Student: The target is the PH domain of human spectrin beta chain, non-erythrocytic 2: QEQMEGMLCRKQEMEAFGKKAANRSWQNVYCVLRRGSLGFYKDAKAASAGVPYHGEVPVSLARAQGSVAFDYRKRKHVFKLGLQDGKEYLFQAKDEAEMSSWLRVVNAAIA

The starting design is an 87-residue minibinder: GLRQFLRDVEARLRGTQRMIRLGQRALRRLQRALRRARAAGGSAAIRAEIARLQLRIRTIKDSIATLKRFARFIKARIRRIRRAIAA

The two are predicted to dock like this:
């Protein structure tokens, strides 16, 4: 029952099955982790209203992996999330403690 | 097909292994920084630096462990796929 929510800066690196994402820019998204899924919203109000970020459905964390983004050096406090279907995201937290917390909760939800 | 799927999974293993190597390098650098901070003394600023380094080291160790478990999973998956192709 791991839950966590908050603003992160997100960059999508890969779409499913090895296809590079069309929009790979950094964007602020409100992330809600609930019941093994990660939902994306414009802000906390949109999350409360159930209005997804650009119509995106929550992604399943089943068989995903989360780790520090060791191969990304342009920003601090960045972690990587790799999904079962091949999608990849980078997320930037505001500081090291927030990144550590997100990684702990994400990886607990994967188990 | 099955052969393309195998190539994709093999690429994912190589990427994961590269991430592990990069993580291990970062860990060594931080461990050296921690040793230097401990040698520098006990000021409040240095104690805060030590705490920040310790958190970062813990996070990196956990990430390396996660990646190593994933690499083992991927290797097992590659073996199963290769058996299926050979049959």
């Amino acid at each position: 029952q791991e839950q966590m929510e908050g603003m992160l800066c997100r960059k999508q690196e890969m779409e499913a099955f090895g296809k590079k994402a069309a929009n790979r820019s950094w964007q602020n998204v409100y992330c809600v982790l609930r019941r093994g899924s990660l939902g994306f919203y414009k802000d906390a109000k949109a999350a409360s209203a159930g209005v997804p970020y650009h119509g995106e459905v929550p992604v399943s964390l089943a068989r995903a992996q989360g780790s520090v983004a060791f191969d990304y050096r342009k920003r601090k406090h960045v972690f990587k999330l790799g999904l079962q279907d091949g999608k990849e995201y980078l997320f930037q937290a505001k500081d090291e403690a927030e990144m550590s917390s997100w990684l702990r909760v994400v990886n607990a939800a994967i188990a | 097909g099955l052969r393309q799927f195998l190539r994709d999974v093999e690429a994912r293993l190589r990427g994961t292994q590269r991430m592990i190597r990069l993580g291990q390098r970062a860990l060594r650098r931080l461990q050296r920084a921690l040793r230097r901070a401990r040698a520098a003394g006990g000021s409040a600023a240095i104690r805060a630096e030590i705490a920040r380094l310790q958190l970062r080291i813990r996070t990196i160790k956990d990430s390396i462990a996660t990646l190593k478990r994933f690499a083992r999973f991927i290797k097992a998956r590659i073996r199963r796929i290769r058996r299926a192709i050979a049959a």

How does it sit?

Tutor: The structures and binding effects here, however plausible, are computed rather than measured. On the binder's first helix, Met19 and Leu22 rest against target Phe70 and Asp71. On its second, Ile60, Ser63, Ile64 and Leu67 gather around that same phenylalanine, while Arg56 and Thr59 reach Glu96 and Ser100 on a target helix.

Student: The first round changes binder Arg12, which grazes target Gly82, Leu83 and Gln84, to Tyr. Is the binder predicted to hold on any differently?

Tutor: Yes, its predicted hold is better, and this becomes the template for further changes. Tyr12 lies against target Phe17, as binder Phe5 and Val9 now do. An aromatic ring probably suits that loop better than a flexible, charged chain.

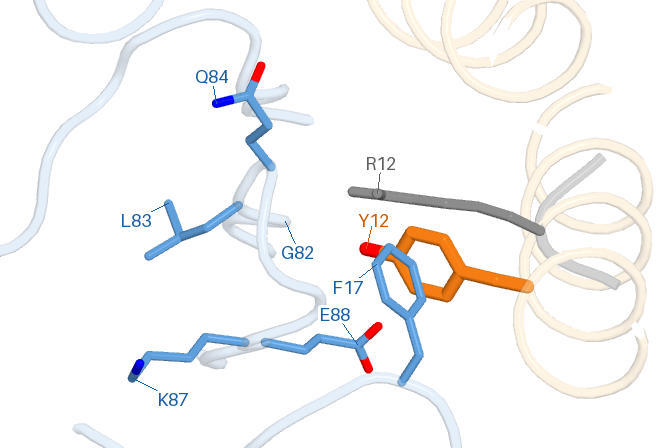
Arg12 to Tyr near target Phe17 and Glu88, with the old side chain gray, the new orange and target residues blue. Dashes in these pictures mark polar contacts in a single prediction; the discussion ignores those that don't recur across predictions.

Student: Binder Met19 touches target Phe70, Asp71 and Lys80, binder Glu49 has no lasting contact, and binder Arg56 pairs with target Glu96. After Met19 to Glu, Glu49 to Asp and Arg56 to Met, does predicted binding go down?

Tutor: No, it stays about level, so the template stands. Glu19 forms a salt bridge with target Lys80 but sits near the negative Asp71. Met56 trades a salt bridge for packing against target Glu96 and Met99. Gains and losses may cancel.

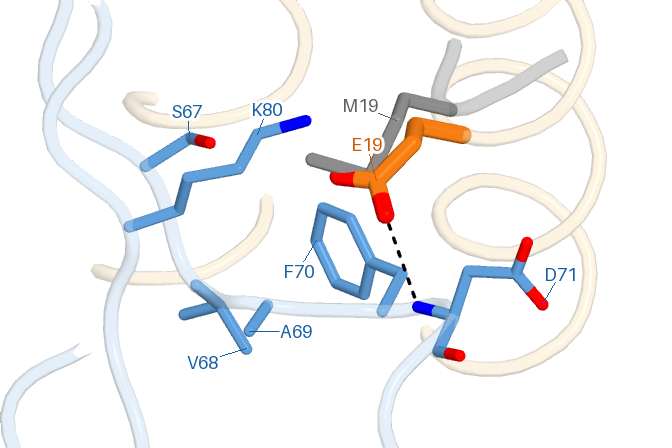
Met19 to Glu beside target Phe70, Asp71 and Lys80.

Student: What does Met19 to Glu alone, replacing that same methionine, do to predicted affinity?

Tutor: It reduces it, so the change is dropped. Glu19 pairs with target Lys80 and hydrogen-bonds to Asp71's backbone, but loses target Phe70. Replacing greasy contact with charge may be costly, though the previous round tolerates a similar trade.

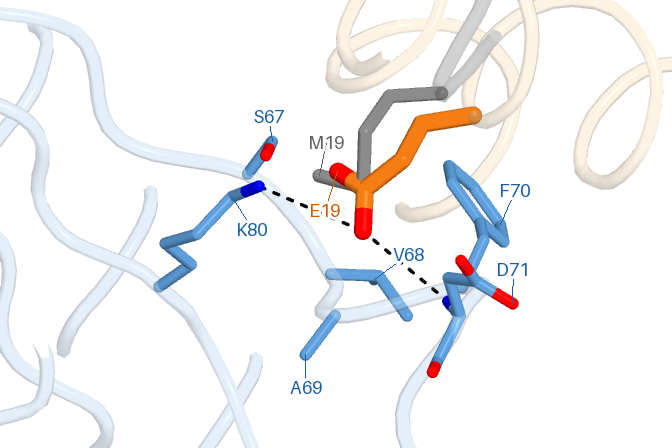
Met19 to Glu near target Asp71 and Lys80.

Student: Suppose Met19 to Glu and Arg56 to Met come with Ile60 to Thr, where the isoleucine touches target Phe70. Does the modelled hold differ?

Tutor: Not really, and the template stays. Glu19 and Thr60 both touch target Phe70, and Met56 again reaches target Met99. Both level combinations contain Met56, which may offset Glu19's cost.

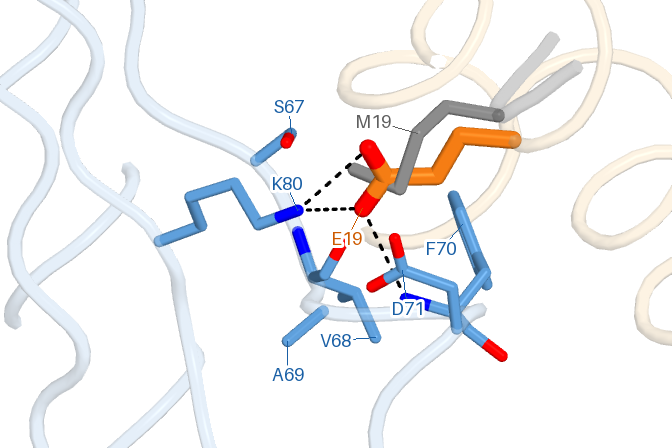
Met19 to Glu among target Val68, Phe70, Asp71 and Lys80.

Student: With only Arg56 to Met, giving up its salt bridge to target Glu96, does predicted binding fall?

Tutor: No, it stays level, and the change is not kept. Met56 lies against target Glu96 and Met99, and binder Arg52 also meets Glu96, perhaps making up for the lost bridge.

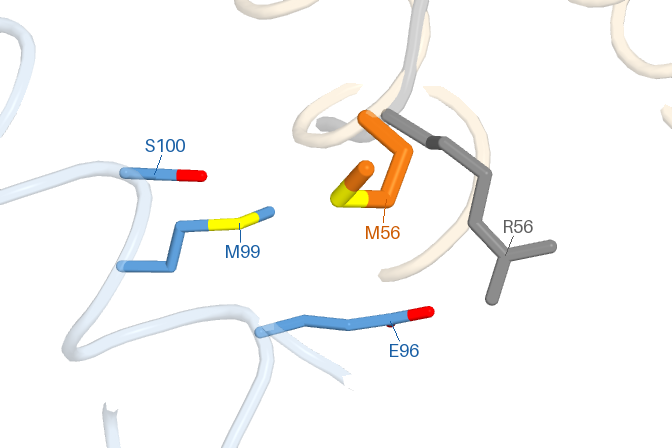
Arg56 to Met beside target Glu96, Met99 and Ser100.

Student: Binder Leu55 touches target Ser100, while binder Ser63 touches target Ser67 and Phe70 and hydrogen-bonds to Val68's backbone. What do Leu55 to Tyr and Ser63 to Thr do to affinity?

Tutor: They sharply reduce predicted affinity and are discarded. No reliable pose emerges, so contacts cannot explain it. Added bulk may crowd the interface, but neither change can be blamed alone.

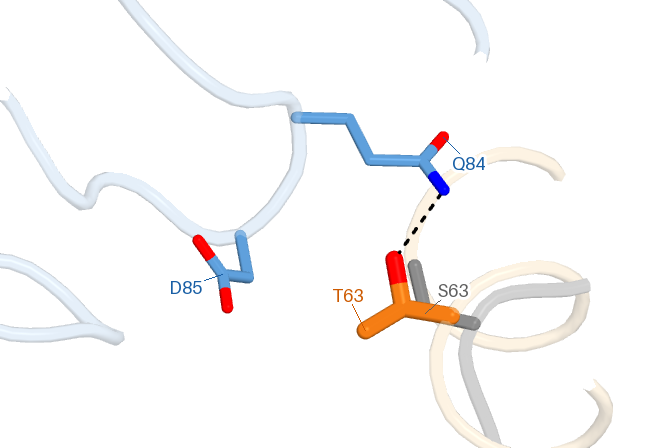
Ser63 to Thr near target Gln84 and Asp85, with the old binder laid onto the new pose.

Student: Binder Thr16 has no lasting contact, and binder Thr66 touches target Gln65 and Asn107. With Thr16 to Lys and Thr66 to Ser, is the hold any different?

Tutor: Yes, it is predicted to be slightly better, and both enter the template. Lys16 forms a salt bridge with target Glu88 and a hydrogen bond with Gln65, despite the target's positive Lys80 nearby. Ser66 hydrogen-bonds to target Asn107 and Gly66's backbone. Either could help. Meanwhile, binder Met19 loses touch with target Phe70.

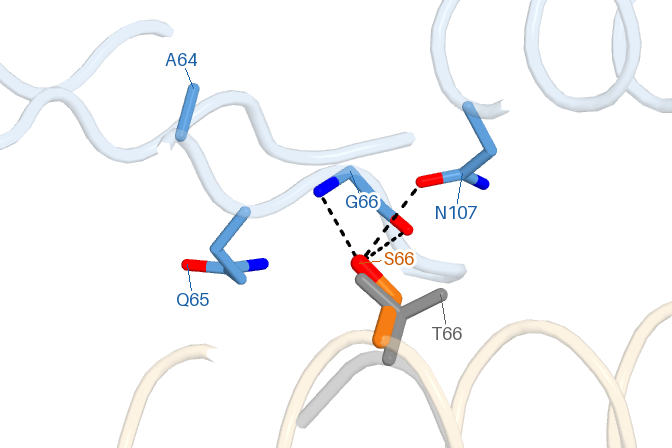
Thr66 to Ser near target Gln65, Gly66 and Asn107.

Student: Binder Val9 touches target Phe17, Arg56 still pairs with target Glu96, and binder Lys61 has no regular partner. After Val9 to Leu, Arg56 to Met and Lys61 to Arg, does computed binding drop?

Tutor: No, it is about level, leaving the template as it is. Leu9 keeps target Phe17, Met56 adds target Met99, and Arg61 stays free. The two conservative changes probably preserve their roles.

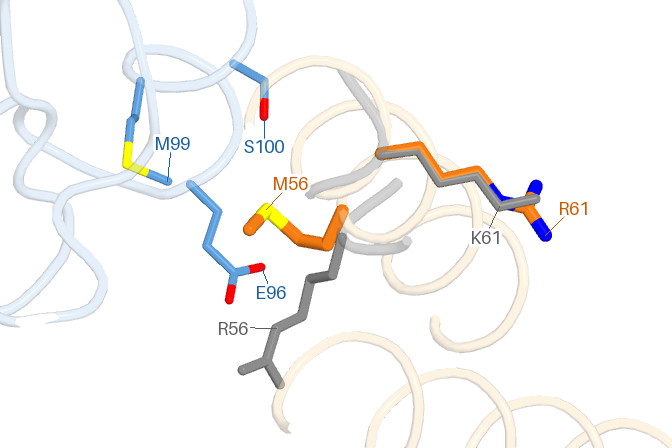
Arg56 to Met and Lys61 to Arg, with target Glu96, Met99 and Ser100.

Student: Binder Met19 now touches target Asp71 and Lys80, Arg56 keeps its bridge, and binder Ile74 touches target Phe17. What do Met19 to Glu, Arg56 to Met and Ile74 to Leu do to predicted affinity?

Tutor: They raise it, and all three join the template. Glu19 pairs with target Lys80 and now hydrogen-bonds to Gln65, Met56 reaches target Met99, and Leu74 keeps target Phe17. Binder Lys16 may make glutamate more welcome, or leucine may fit better, but no change earns the credit alone.

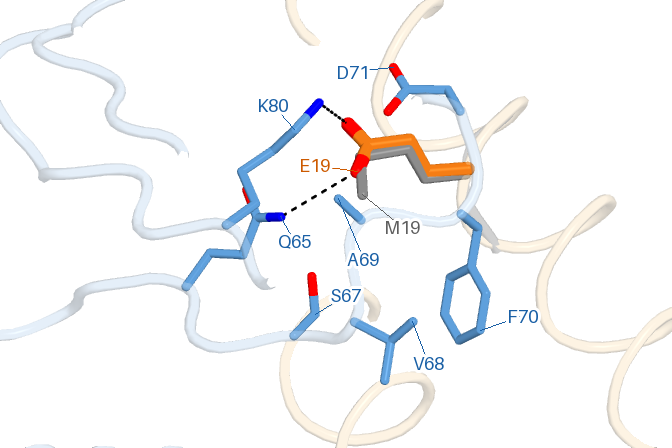
Met19 to Glu among target Gln65, Asp71 and Lys80.

Student: Binder Asp8 touches target Phe17 and Gly18, and binder Phe73 touches target Arg63 and Gln84. Do Asp8 to Met and Phe73 to Gln alter the predicted hold?

Tutor: Not really, so neither is kept. Both retain their partners, with Gln73 hydrogen-bonding to target Gln84. These positions seem to accept polar or greasy side chains.

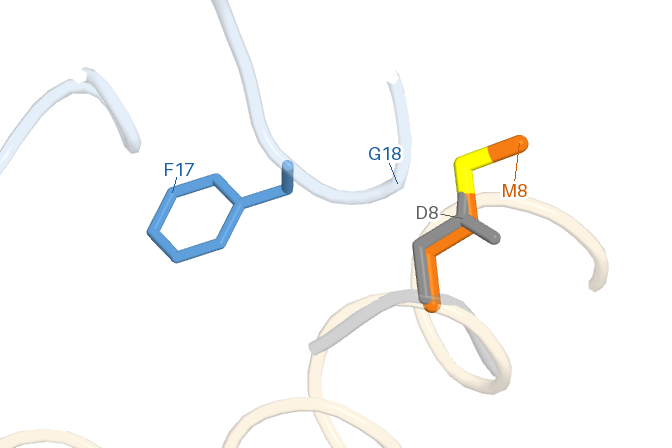
Asp8 to Met beside target Phe17 and Gly18.

Student: Binder Phe5 touches target Phe17, Glu19 bonds with target Gln65 and Lys80, and binder Ala39 has no lasting contact. After Phe5 to Arg, Glu19 to Gln and Ala39 to Arg, does predicted binding go down?

Tutor: No, it stays level, and the template stands. Arg5 only brushes target Phe17, Gln19 touches just target Asp71, and Arg39 finds no partner. Glu19's salt bridge appears dispensable.

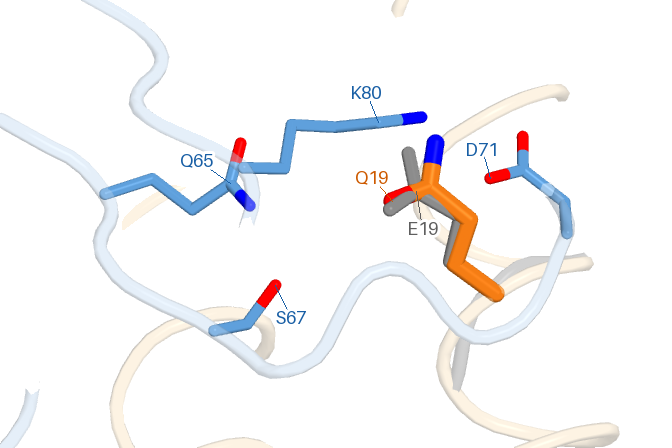
Glu19 to Gln near target Gln65, Asp71 and Lys80.

Student: Binder Ile60 touches target Phe70, binder Arg77 hydrogen-bonds to target Gln84's backbone, and binder Ile81 has no regular partner. What do Ile60 to Thr, Arg77 to Lys and Ile81 to Leu do to computed affinity?

Tutor: They leave it about the same and are not kept. Thr60 retains target Phe70, Lys77 shifts to target Phe17, and Leu81 stays free. The lost hydrogen bond seems replaceable.

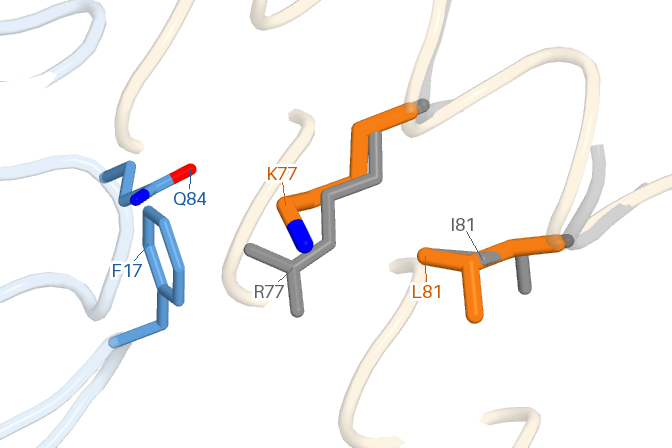
Arg77 to Lys and Ile81 to Leu, with target Phe17 and Gln84.

Student: Take Asp8 to Gly, at the target's Phe17 loop, with Glu19 to Gln, removing the bridge to target Lys80. Is the modelled hold different?

Tutor: Not really, so the template remains. Gly8 hardly reaches the loop, while Gln19 rests against target Asp71 and Lys80. Again, charge at binder position 19 looks optional.

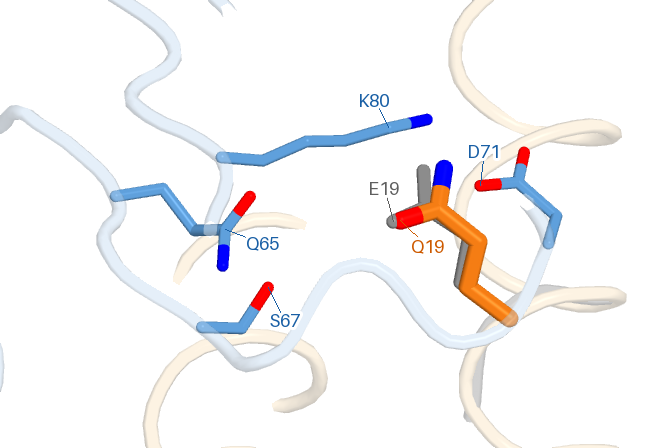
Glu19 to Gln beside target Ser67, Asp71 and Lys80.

Student: Binder Gly23 grazes target Phe70, and Met56 touches target Glu96 and Met99. After Gly23 to Tyr and Met56 to Leu, does predicted binding go down?

Tutor: Yes, steeply, so both are discarded. Tyr23 presses against target Val68 and Phe70 and bonds to their backbones, but Leu56 loses target Met99, binder Tyr12 loses target Glu88, and binder Lys16 loses target Gln65. The large ring may displace the first helix, though Leu56 could share the blame.

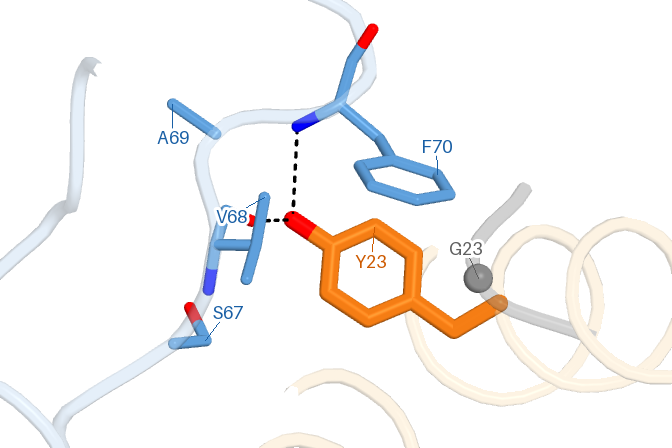
Gly23 to Tyr beside target Val68 and Phe70.

Student: Which design comes out best overall?

Tutor: The one carrying Tyr12, Lys16, Glu19, Met56, Ser66 and Leu74, predicted to bind far better than the start, with a confidently modelled interface: GLRQFLRDVEAYLRGKQREIRLGQRALRRLQRALRRARAAGGSAAIRAEIARLQLMIRTIKDSIASLKRFARFLKARIRRIRRAIAA

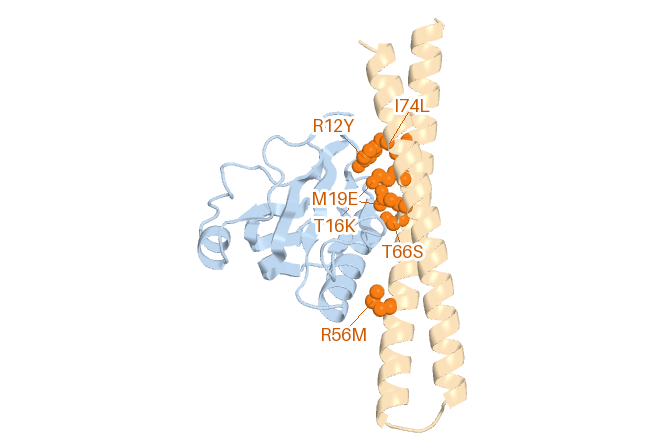
The final complex, with the target pale blue, the binder pale orange and side chains that differ from the start as orange spheres.

Student: So what does this target want from a binder?

Tutor: The predictions favor covering two target phenylalanines. Phe17 takes an aromatic residue at binder position 12, the only gain traced to a single change, with greasy neighbors at 9 and 74. Target Phe70 takes binder Leu22 and Leu67, plus Ile or Thr at 60.

Between those patches they favor polar partners: binder Lys16 for target Glu88, Glu or Gln at 19 once Lys16 is present, and small serines at 63 and 66 bonding to the target's backbone. Along the target helix, binder Leu55 and Thr59 meet Ser100, and position 56 accepts Met or Arg.

They argue against extra bulk at binder positions 23, 55 and 63, and against Leu at 56, though each warning comes from paired changes.